Mutational analysis of a minibinder against a HypC/HybG/HupF family chaperone

The target was a bacterial hydrogenase formation chaperone of the HypC/HybG/HupF family.

Target sequence: MCLAIPGKVVAVTDENGLKMGTVDINGALTKACLEYVPDIQLGQYTIVHAGFALKIIDEEEAAESLKLWDELLGK

Starting sequence of the 94-residue minibinder: SEKEERYLRFLRREARSLLEDMLEIVKEYDPSDPRDRMRMYLHIDAFFGIISLIYELKGEESPAEEAKRIAVSELDKDAEEMREKILALESLIN

The predicted pose of the binder on its target:
């Protein structure tokens, strides 16, 4: 169970009234619901859990977190 | 070890960040609104995932599964009660 993993929003779409995003997590693209971070914009970083973006974080924080997650998970 | 301490500091920081987010969310928490319940559930789920990792790194038996079950069972509480529950979660950051 890997949690609070940062990713960069590279696309935003409206899917049947839901704000959805494509999030780039270390090169892997995943879909995430953006409804809890309605102010997020393209190029911003967010924490993704269980298919949801939970909060907006800055690039420096994202880079630090990704490095530590990679080390912890043996990637 | 120094490496393990760096990982523990990181995980503790992440857990506290989730608690702070929950304390902000709870200010307008409406337990009758399924969107509010789902948002709180997701933060609780993420928090206990990190707690489980902390205990694993320390080589200790984790309280996360039982404590999470209890926390999730209380999502119907009003905002004031939920705030008290969230504050109590800090004690699990070991």
């Amino acid at each position: 169970m890997c949690l609070a993993i940062p990713g960069k929003v590279v696309a935003v779409t409206d899917e049947n009234g839901l704000k959805m995003g494509t999030v780039d997590i270390n090169g892997a693209l995943t879909k995430a619901c953006l409804e809890y971070v309605p102010d997020i914009q393209l190029g911003q970083y967010t924490i993704v859990h269980a298919g949801f973006a939970l909060k907006i974080i800055d690039e420096e924080e994202a880079a630090e977190s990704l490095k530590l997650w990679d080390e912890l998970l043996g990637k | 070890s120094e490496k393990e301490e760096r990982y523990l500091r990181f995980l503790r920081r992440e857990a506290r960040s989730l608690l702070e987010d929950m304390l902000e969310i709870v200010k307008e928490y409406d337990p009758s609104d399924p969107r509010d319940r789902m948002r709180m559930y997701l933060h609780i789920d993420a928090f206990f995932g990190i707690i489980s990792l902390i205990y694993e790194l320390k080589g200790e038996e984790s309280p996360a599964e039982e404590a999470k079950r209890i926390a999730v069972s209380e999502l119907d509480k009003d905002a004031e009660e939920m705030r008290e529950k969230i504050l109590a979660l800090e004690s699990l950051i070991n």

All structures and effects on binding were computed predictions, plausible estimates that were not measured.

The binder mutation p.Asp45Glu ranked worse than the starting design, which remained the current lead. Asp45, in helix 2, lay against target His49 and hydrogen-bonded to it, and glutamate did the same. The contacts therefore did not explain the result, although the extra methylene may have made the same interaction harder to hold.

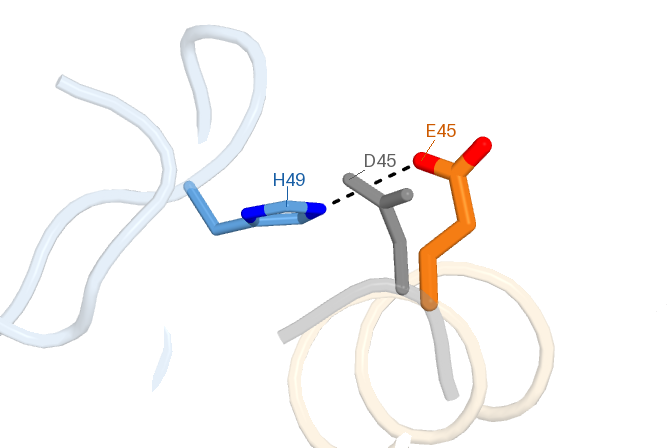
Binder mutation p.Asp45Glu beside target His49, with the old side chain in gray, the new one in orange and the target in blue. Dashes in these pictures mark polar contacts in a single prediction; the text goes by what most predictions agree on, which may be fewer bonds.

The double mutant p.Ala46Thr + p.Glu56Phe gave a large predicted loss and was discarded. In helix 2 of the current lead, Ala46 rested on target His49, while Glu56 had no consistent partner. The mutant could not be placed reliably on the target. A branched threonine may have crowded the space that alanine occupied, but the effects of the two mutations were not separated.

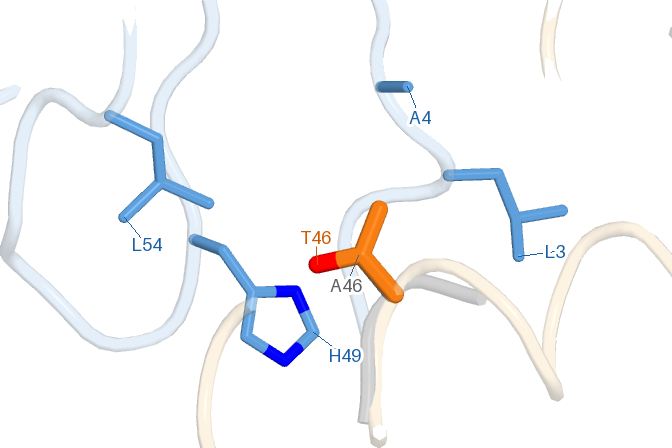
Binder mutation p.Ala46Thr with target Leu3, Ala4, His49 and Leu54.

With p.Tyr7Val, predicted binding was far weaker, and the current lead stood. Binder Tyr7, in helix 1, had lain along Leu68, Glu71 and Leu72 of a target helix and formed a hydrogen bond with Glu71. The valine mutant had no dependable binding geometry, so contacts could not establish a cause. One possibility was that a β-branched residue, which forms helices poorly, unsettled this end of helix 1.

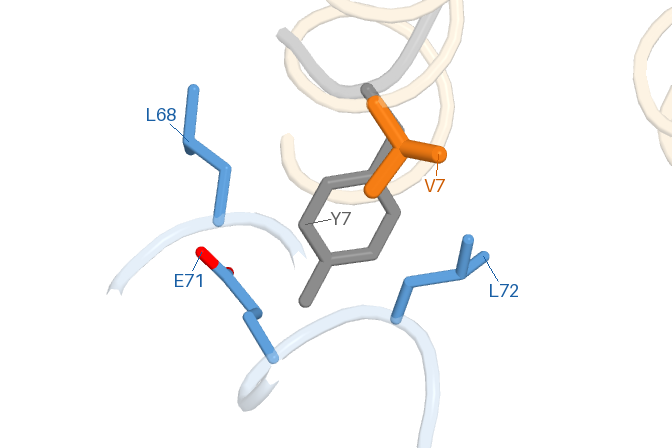
Binder mutation p.Tyr7Val with target Leu68, Glu71 and Leu72.

The mutation p.Gly49Leu produced a predicted loss and was not kept. Gly49 of binder helix 2 only grazed target Met1 and Leu3, whereas leucine packed against Leu3. Added hydrophobic contact is often favorable, so the result suggested that there was little room for a side chain beside the target's N-terminus.

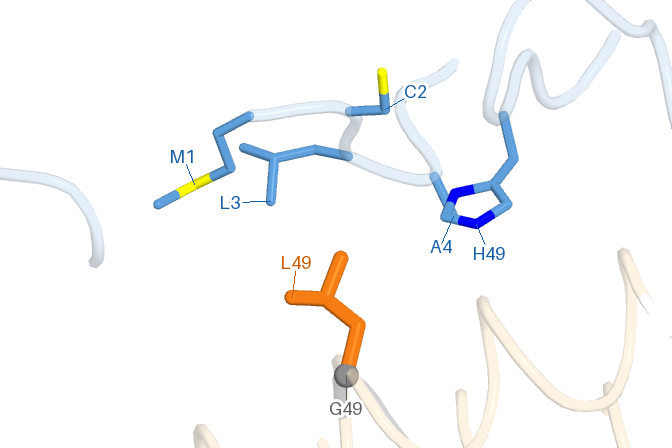
Binder mutation p.Gly49Leu with target Met1, Cys2, Leu3, Ala4 and His49.

The p.Asp45Asn mutant was expected to be a weaker binder and was set aside. Asparagine preserved the hydrogen bond to target His49 but no longer packed against that residue. Together with the glutamate mutant, this implied that both the short reach and the negative charge of aspartate suited the histidine.

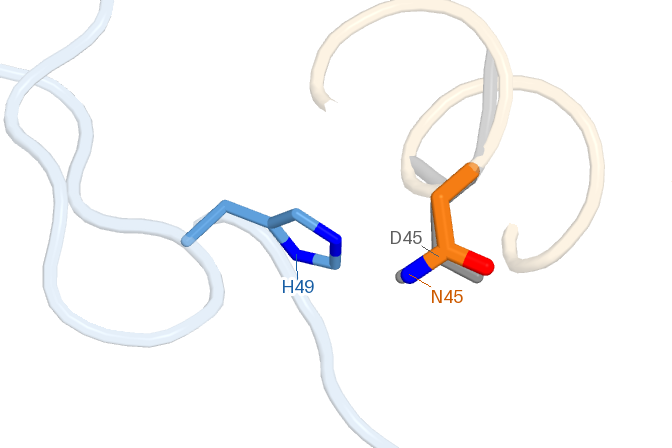
Binder mutation p.Asp45Asn beside target His49.

The mutant p.Ile50Val ranked better and became the current lead. Neither isoleucine nor valine at this helix 2 position made a lasting contact with the target, so the gain had no direct explanation at the interface. Removing a methylene may have subtly altered the binder's own packing.

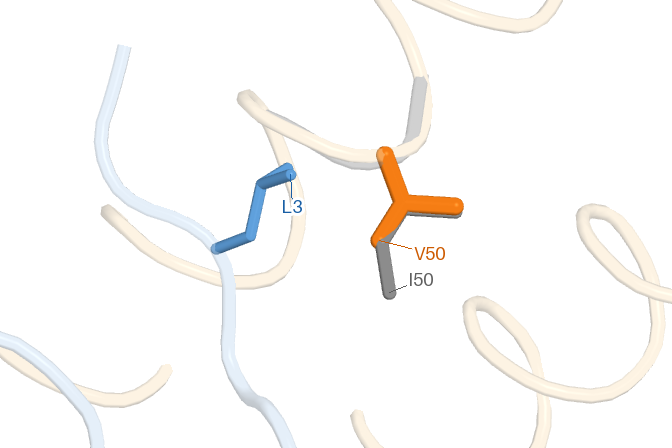
Binder mutation p.Ile50Val near target Leu3.

On the Val50 background, p.Asp21Gln + p.Met38Tyr ranked worse, and neither mutation was retained. Binder Asp21, in helix 1, had formed a salt bridge with target Lys55. Glutamine still lay against the lysine but exchanged that bridge for a hydrogen bond to the backbone of target Leu54. In binder helix 2, Met38 had only brushed target Tyr36, while tyrosine packed against both Tyr36 and Phe52. The lost charge pair may have outweighed these additions, though neither mutation was tested alone.

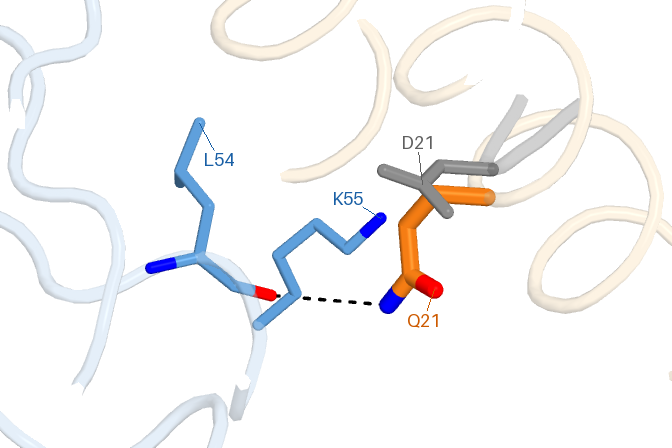
Binder mutation p.Asp21Gln with target Leu54 and Lys55.

A large predicted loss followed p.Phe10Lys + p.Met38Arg, leaving the current lead unchanged. Phe10 of binder helix 1 had nestled against target Ser65, Leu68 and Trp69, and lysine gave up the Trp69 contact. Binder Arg38, unlike the loosely engaged methionine, formed a salt bridge with target Glu35, hydrogen-bonded to Tyr36 and touched Phe52. The binder also shifted: its Leu11 left target Trp69 and Leu72, its Arg39 lost a backbone hydrogen bond to target Tyr36, and its Glu14 approached the like-charged target Glu61. A charge facing the hydrophobic side of the target helix was a plausible cause, but Arg38 could also have contributed.

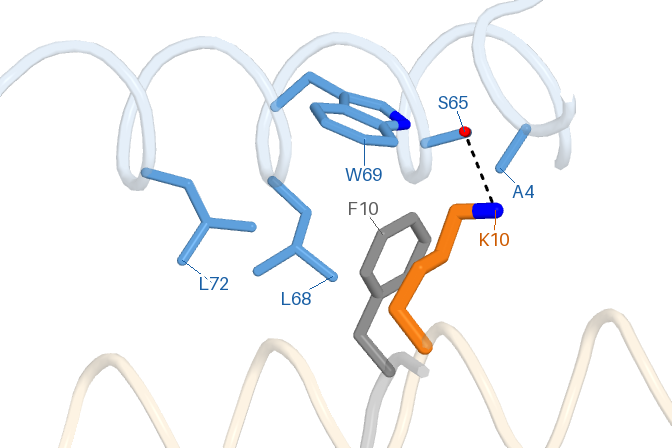
Binder mutation p.Phe10Lys with target Ala4, Ser65, Leu68, Trp69 and Leu72.

The p.Arg39Val mutant ranked far worse and was dropped. Arg39, in binder helix 2, had packed against target Tyr36, with hydrogen bonds involving both its own backbone and that of the tyrosine. Valine kept only the packing. Binder Arg35 and Met38 settled against Tyr36, but Arg35 lost its backbone hydrogen bond there. Nonpolar contact apparently could not replace the hydrogen bonding to this target loop.

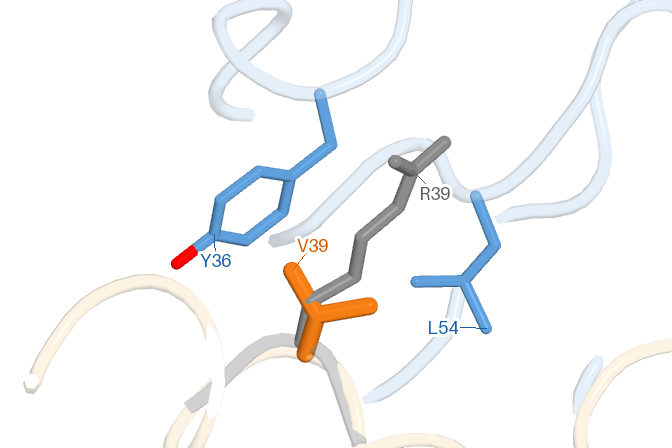
Binder mutation p.Arg39Val with target Tyr36 and Leu54.

Predicted binding was much weaker for p.Gly49Met, so glycine stayed. Where binder Gly49 had scarcely reached target Met1, methionine pressed against Cys2, Leu3 and His49. As with leucine, more contact came with a poorer outcome, suggesting that the absence of a side chain let helix 2 sit close to the target.

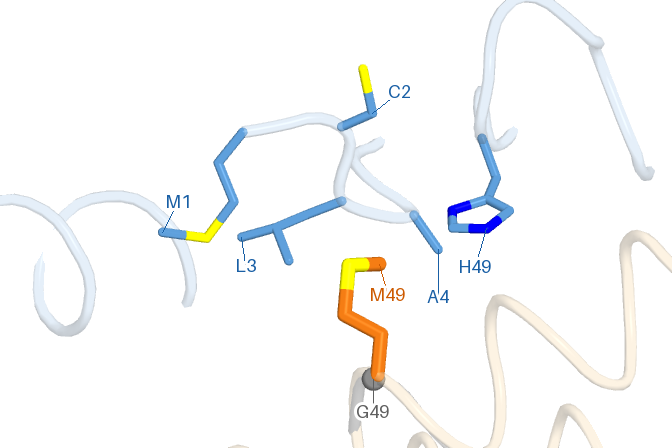
Binder mutation p.Gly49Met with target Met1, Cys2, Leu3, Ala4 and His49.

The combination p.His43Trp + p.Glu74Tyr gave a predicted gain, and both mutations joined Val50 in the current lead. His43 of binder helix 2 had contacted only target Leu54, whereas tryptophan spread across the strand residues Ile47, Leu54 and Lys55. Binder Arg39 meanwhile lost its hydrogen bond to the backbone of target Tyr36. Position 74, in binder helix 3, had no persistent target contact before or after. Broader coverage by the indole ring was the likelier source of the gain, although no mutant isolated it.

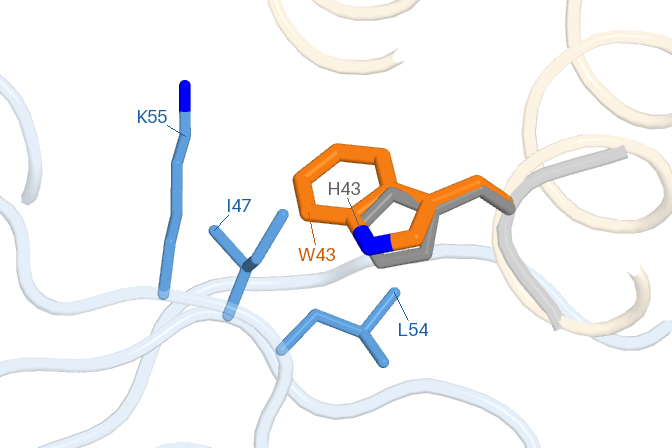
Binder mutation p.His43Trp with target Ile47, Leu54 and Lys55.

Against this current lead, p.Leu42Thr ranked far worse and was rejected. Leu42 of binder helix 2 had sat among target Tyr36, His49, Phe52 and Leu54, and threonine reached only Tyr36 and Phe52. Binder Arg35 lost its bonds to target Glu35 and Tyr36, and binder Asp21 its packing against target Lys55. New contacts from binder Tyr7, Phe10 and Trp43 to target Glu71, Leu72 and Tyr36, respectively, did not compensate. The smaller, more polar residue probably left a largely hydrophobic site underfilled.

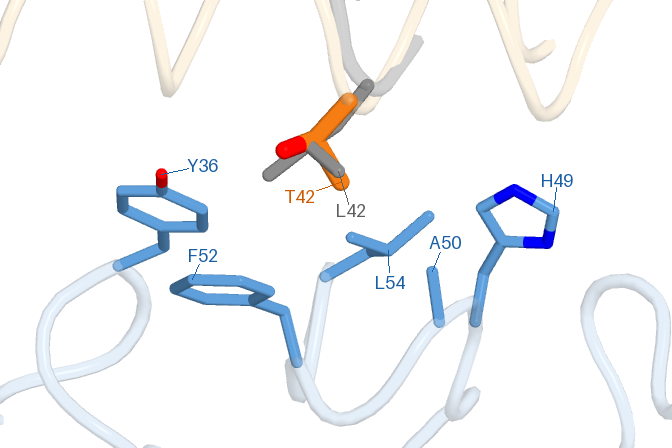
Binder mutation p.Leu42Thr with target Tyr36, His49, Ala50, Phe52 and Leu54.

Repeated on the background containing Trp43 and Tyr74, p.Arg39Val again caused a large predicted loss and was not adopted. Valine touched target Tyr36 but lacked the backbone hydrogen bond made by arginine. Binder Arg35 lost its salt bridge to target Glu35 and its hydrogen bond to Tyr36, and binder Trp43 parted from target Ile47. On both backgrounds, Arg39 appeared to help hold the neighboring Arg35 in its bonding position.

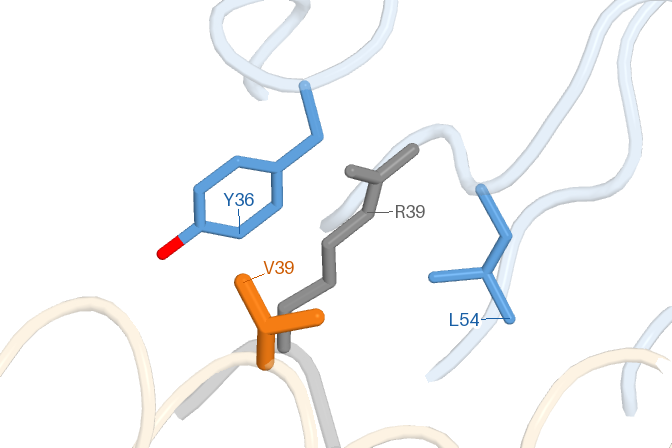
Binder mutation p.Arg39Val, shown again with target Tyr36 and Leu54.

The p.Leu57Thr mutant was expected to be a far weaker binder and was not carried forward. Leu57, in binder helix 2, made only glancing contact with target Leu72 and Lys75, and threonine made no steady contact at all. Binder Leu53, one turn away, also lost its packing against target Met1 and Trp69. Leu57 may thus have supported the adjacent hydrophobic patch, or the helix carrying it, better than a polar, β-branched residue could.

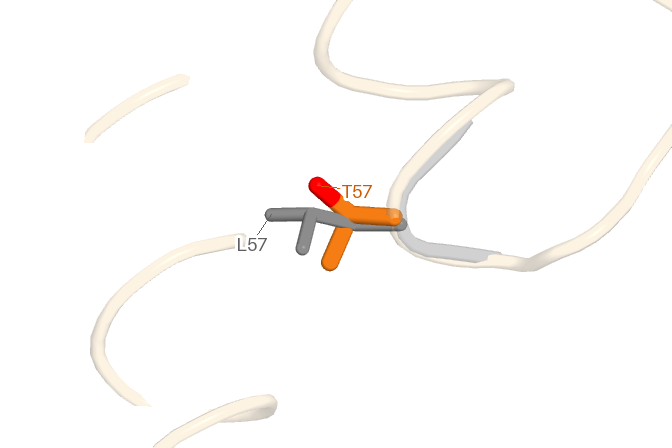
Binder mutation p.Leu57Thr, with the old binder superimposed on the new pose and no target residue near enough to draw.

For p.Ala46Asp, predicted binding was far weaker, and alanine was retained. Binder Ala46 had rested on target His49 and made a backbone hydrogen bond to it. Aspartate packed against target Ala4 and His49 and bonded to the Ala4 backbone instead, while binder Arg35 lost its salt bridge with target Glu35. Burying a carboxylate probably cost more than the new bond returned. The earlier mutant containing Thr46 was also consistent with a tight site.

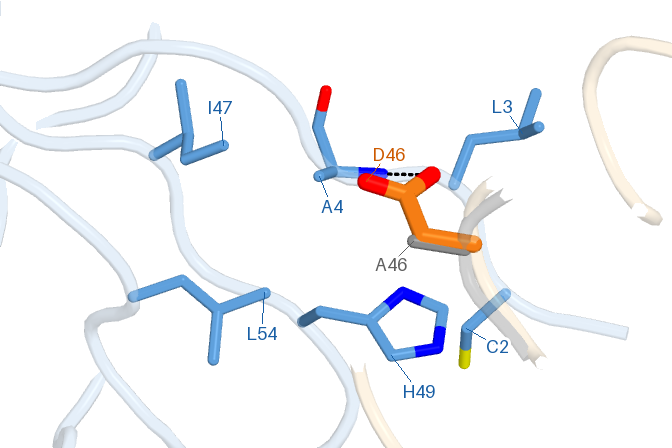
Binder mutation p.Ala46Asp with target Cys2, Leu3, Ala4, Ile47, His49 and Leu54.

The mutant p.Glu14His ranked far worse and did not replace the current lead. Glu14 of binder helix 1 only skimmed target Ser65 and Trp69. Histidine lay against Trp69 and hydrogen-bonded to the backbone of target Leu3, but binder Trp43 lost contact with target Ile47 and Lys55. Accommodating the ring may have disturbed the fit of helix 2.

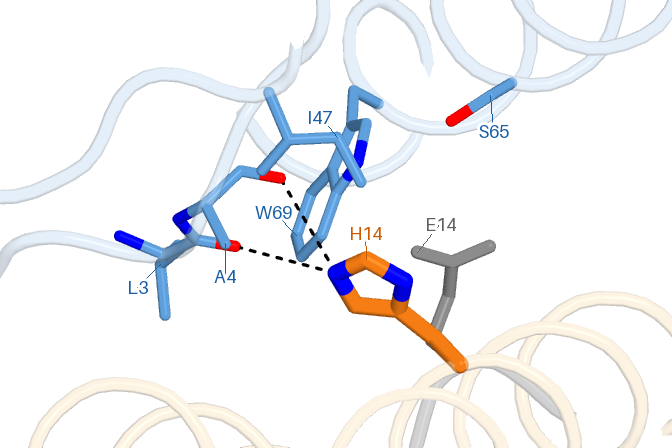
Binder mutation p.Glu14His with target Leu3, Ala4, Ile47, Ser65 and Trp69.

At the same position, p.Glu14Pro brought a large predicted loss, so glutamate remained. No trustworthy complex emerged to compare with glutamate's light contacts on target Ser65 and Trp69. Proline lacks the amide hydrogen needed for helical hydrogen bonding and probably distorted helix 1.

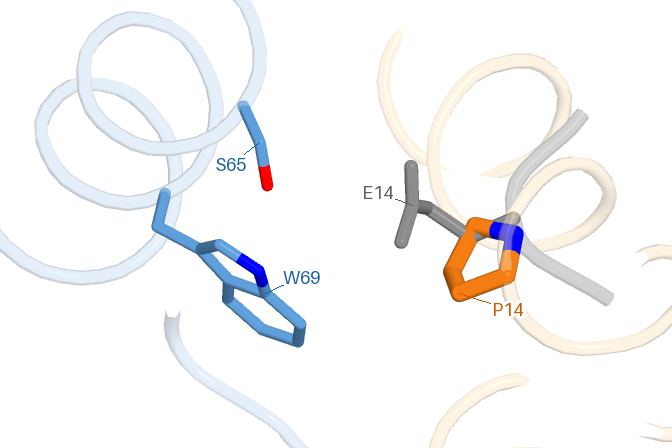
Binder mutation p.Glu14Pro with target Ser65 and Trp69.

The charge reversal p.Asp21Lys was expected to yield a much weaker binder and was discarded. Binder Asp21 had packed against target Lys55 and paired with its charge, whereas the mutant's position on the target was uncertain. Repulsion between the lysines was a likely cause. The earlier mutant containing a neutral Gln21 had suffered less, in keeping with a preference for negative charge here.

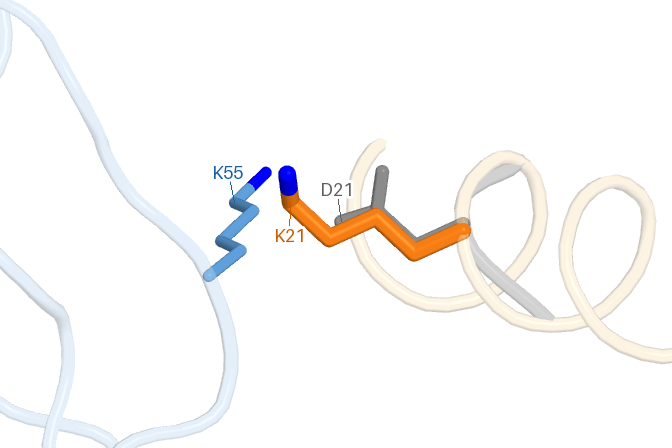
Binder mutation p.Asp21Lys beside target Lys55, with the mutant superimposed on the earlier design's pose.

The mutation p.Tyr7Asp produced a large predicted gain and entered the current lead. Binder Tyr7 had by then packed against target Glu71 and Leu72. Aspartate touched only Leu72, and binder Phe10 regained contact with that same leucine. These modest changes did not fully explain the size of the gain. The aromatic ring was evidently dispensable, yet small size alone seemed insufficient, since valine had ranked far worse on the starting background. Aspartate's charge or lack of β-branching may have suited the start of helix 1.

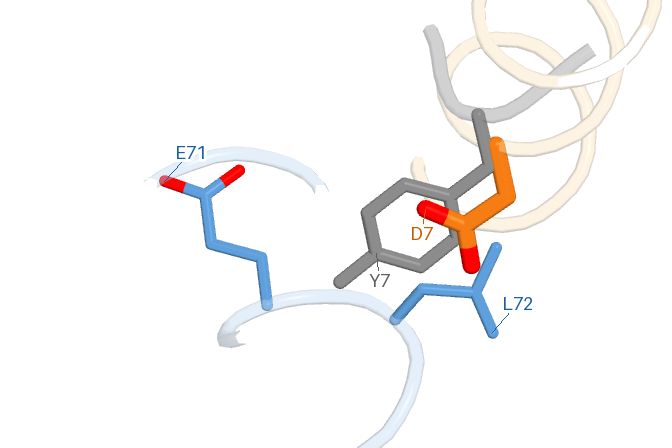
Binder mutation p.Tyr7Asp with target Glu71 and Leu72.

The best design overall carried p.Tyr7Asp + p.His43Trp + p.Ile50Val + p.Glu74Tyr. It ranked far better than the starting design, and its interface was predicted with confidence.

Final sequence: SEKEERDLRFLRREARSLLEDMLEIVKEYDPSDPRDRMRMYLWIDAFFGVISLIYELKGEESPAEEAKRIAVSYLDKDAEEMREKILALESLIN

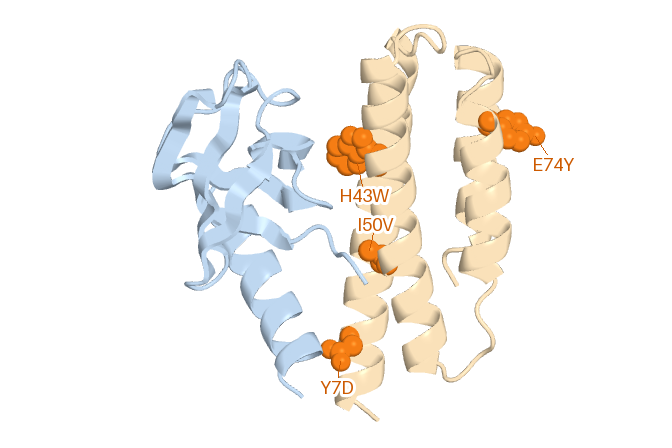
The whole final complex, with the target in pale blue, the binder in pale orange and the side chains that differ from the start as orange spheres.

Overall, the predictions favored a binder with hydrophobic contacts at the center of the interface and matched charges around them. On binder helix 2, they favored leucine at 42 against target Tyr36, Phe52 and Leu54, and probably a large aromatic at 43 over target Ile47, Leu54 and Lys55. Near target His49 and the N-terminus, the preferred binder residues were short: Asp45, Ala46 and Gly49. Binder Phe10, Leu11 and Leu53, apparently supported by Leu57, covered the patch formed by target Leu68, Trp69 and Leu72. Binder Arg13, Asp21 and Arg35 paired with target Glu64, Lys55 and Glu35, respectively, while binder Arg39 held target Tyr36. Aspartate at binder position 7 and valine at 50 were favored for less evident reasons.

In the binder, the predictions disfavored larger side chains at 46 and 49, a positive charge at 21, histidine or proline at 14, and the β-branched replacements tried at 7, 39, 42 and 57. Lysine at 10 and tyrosine or arginine at 38 were also suspect, though tested only in double mutants. Added contact alone was a poor guide, as several mutants that made new contacts ranked worse.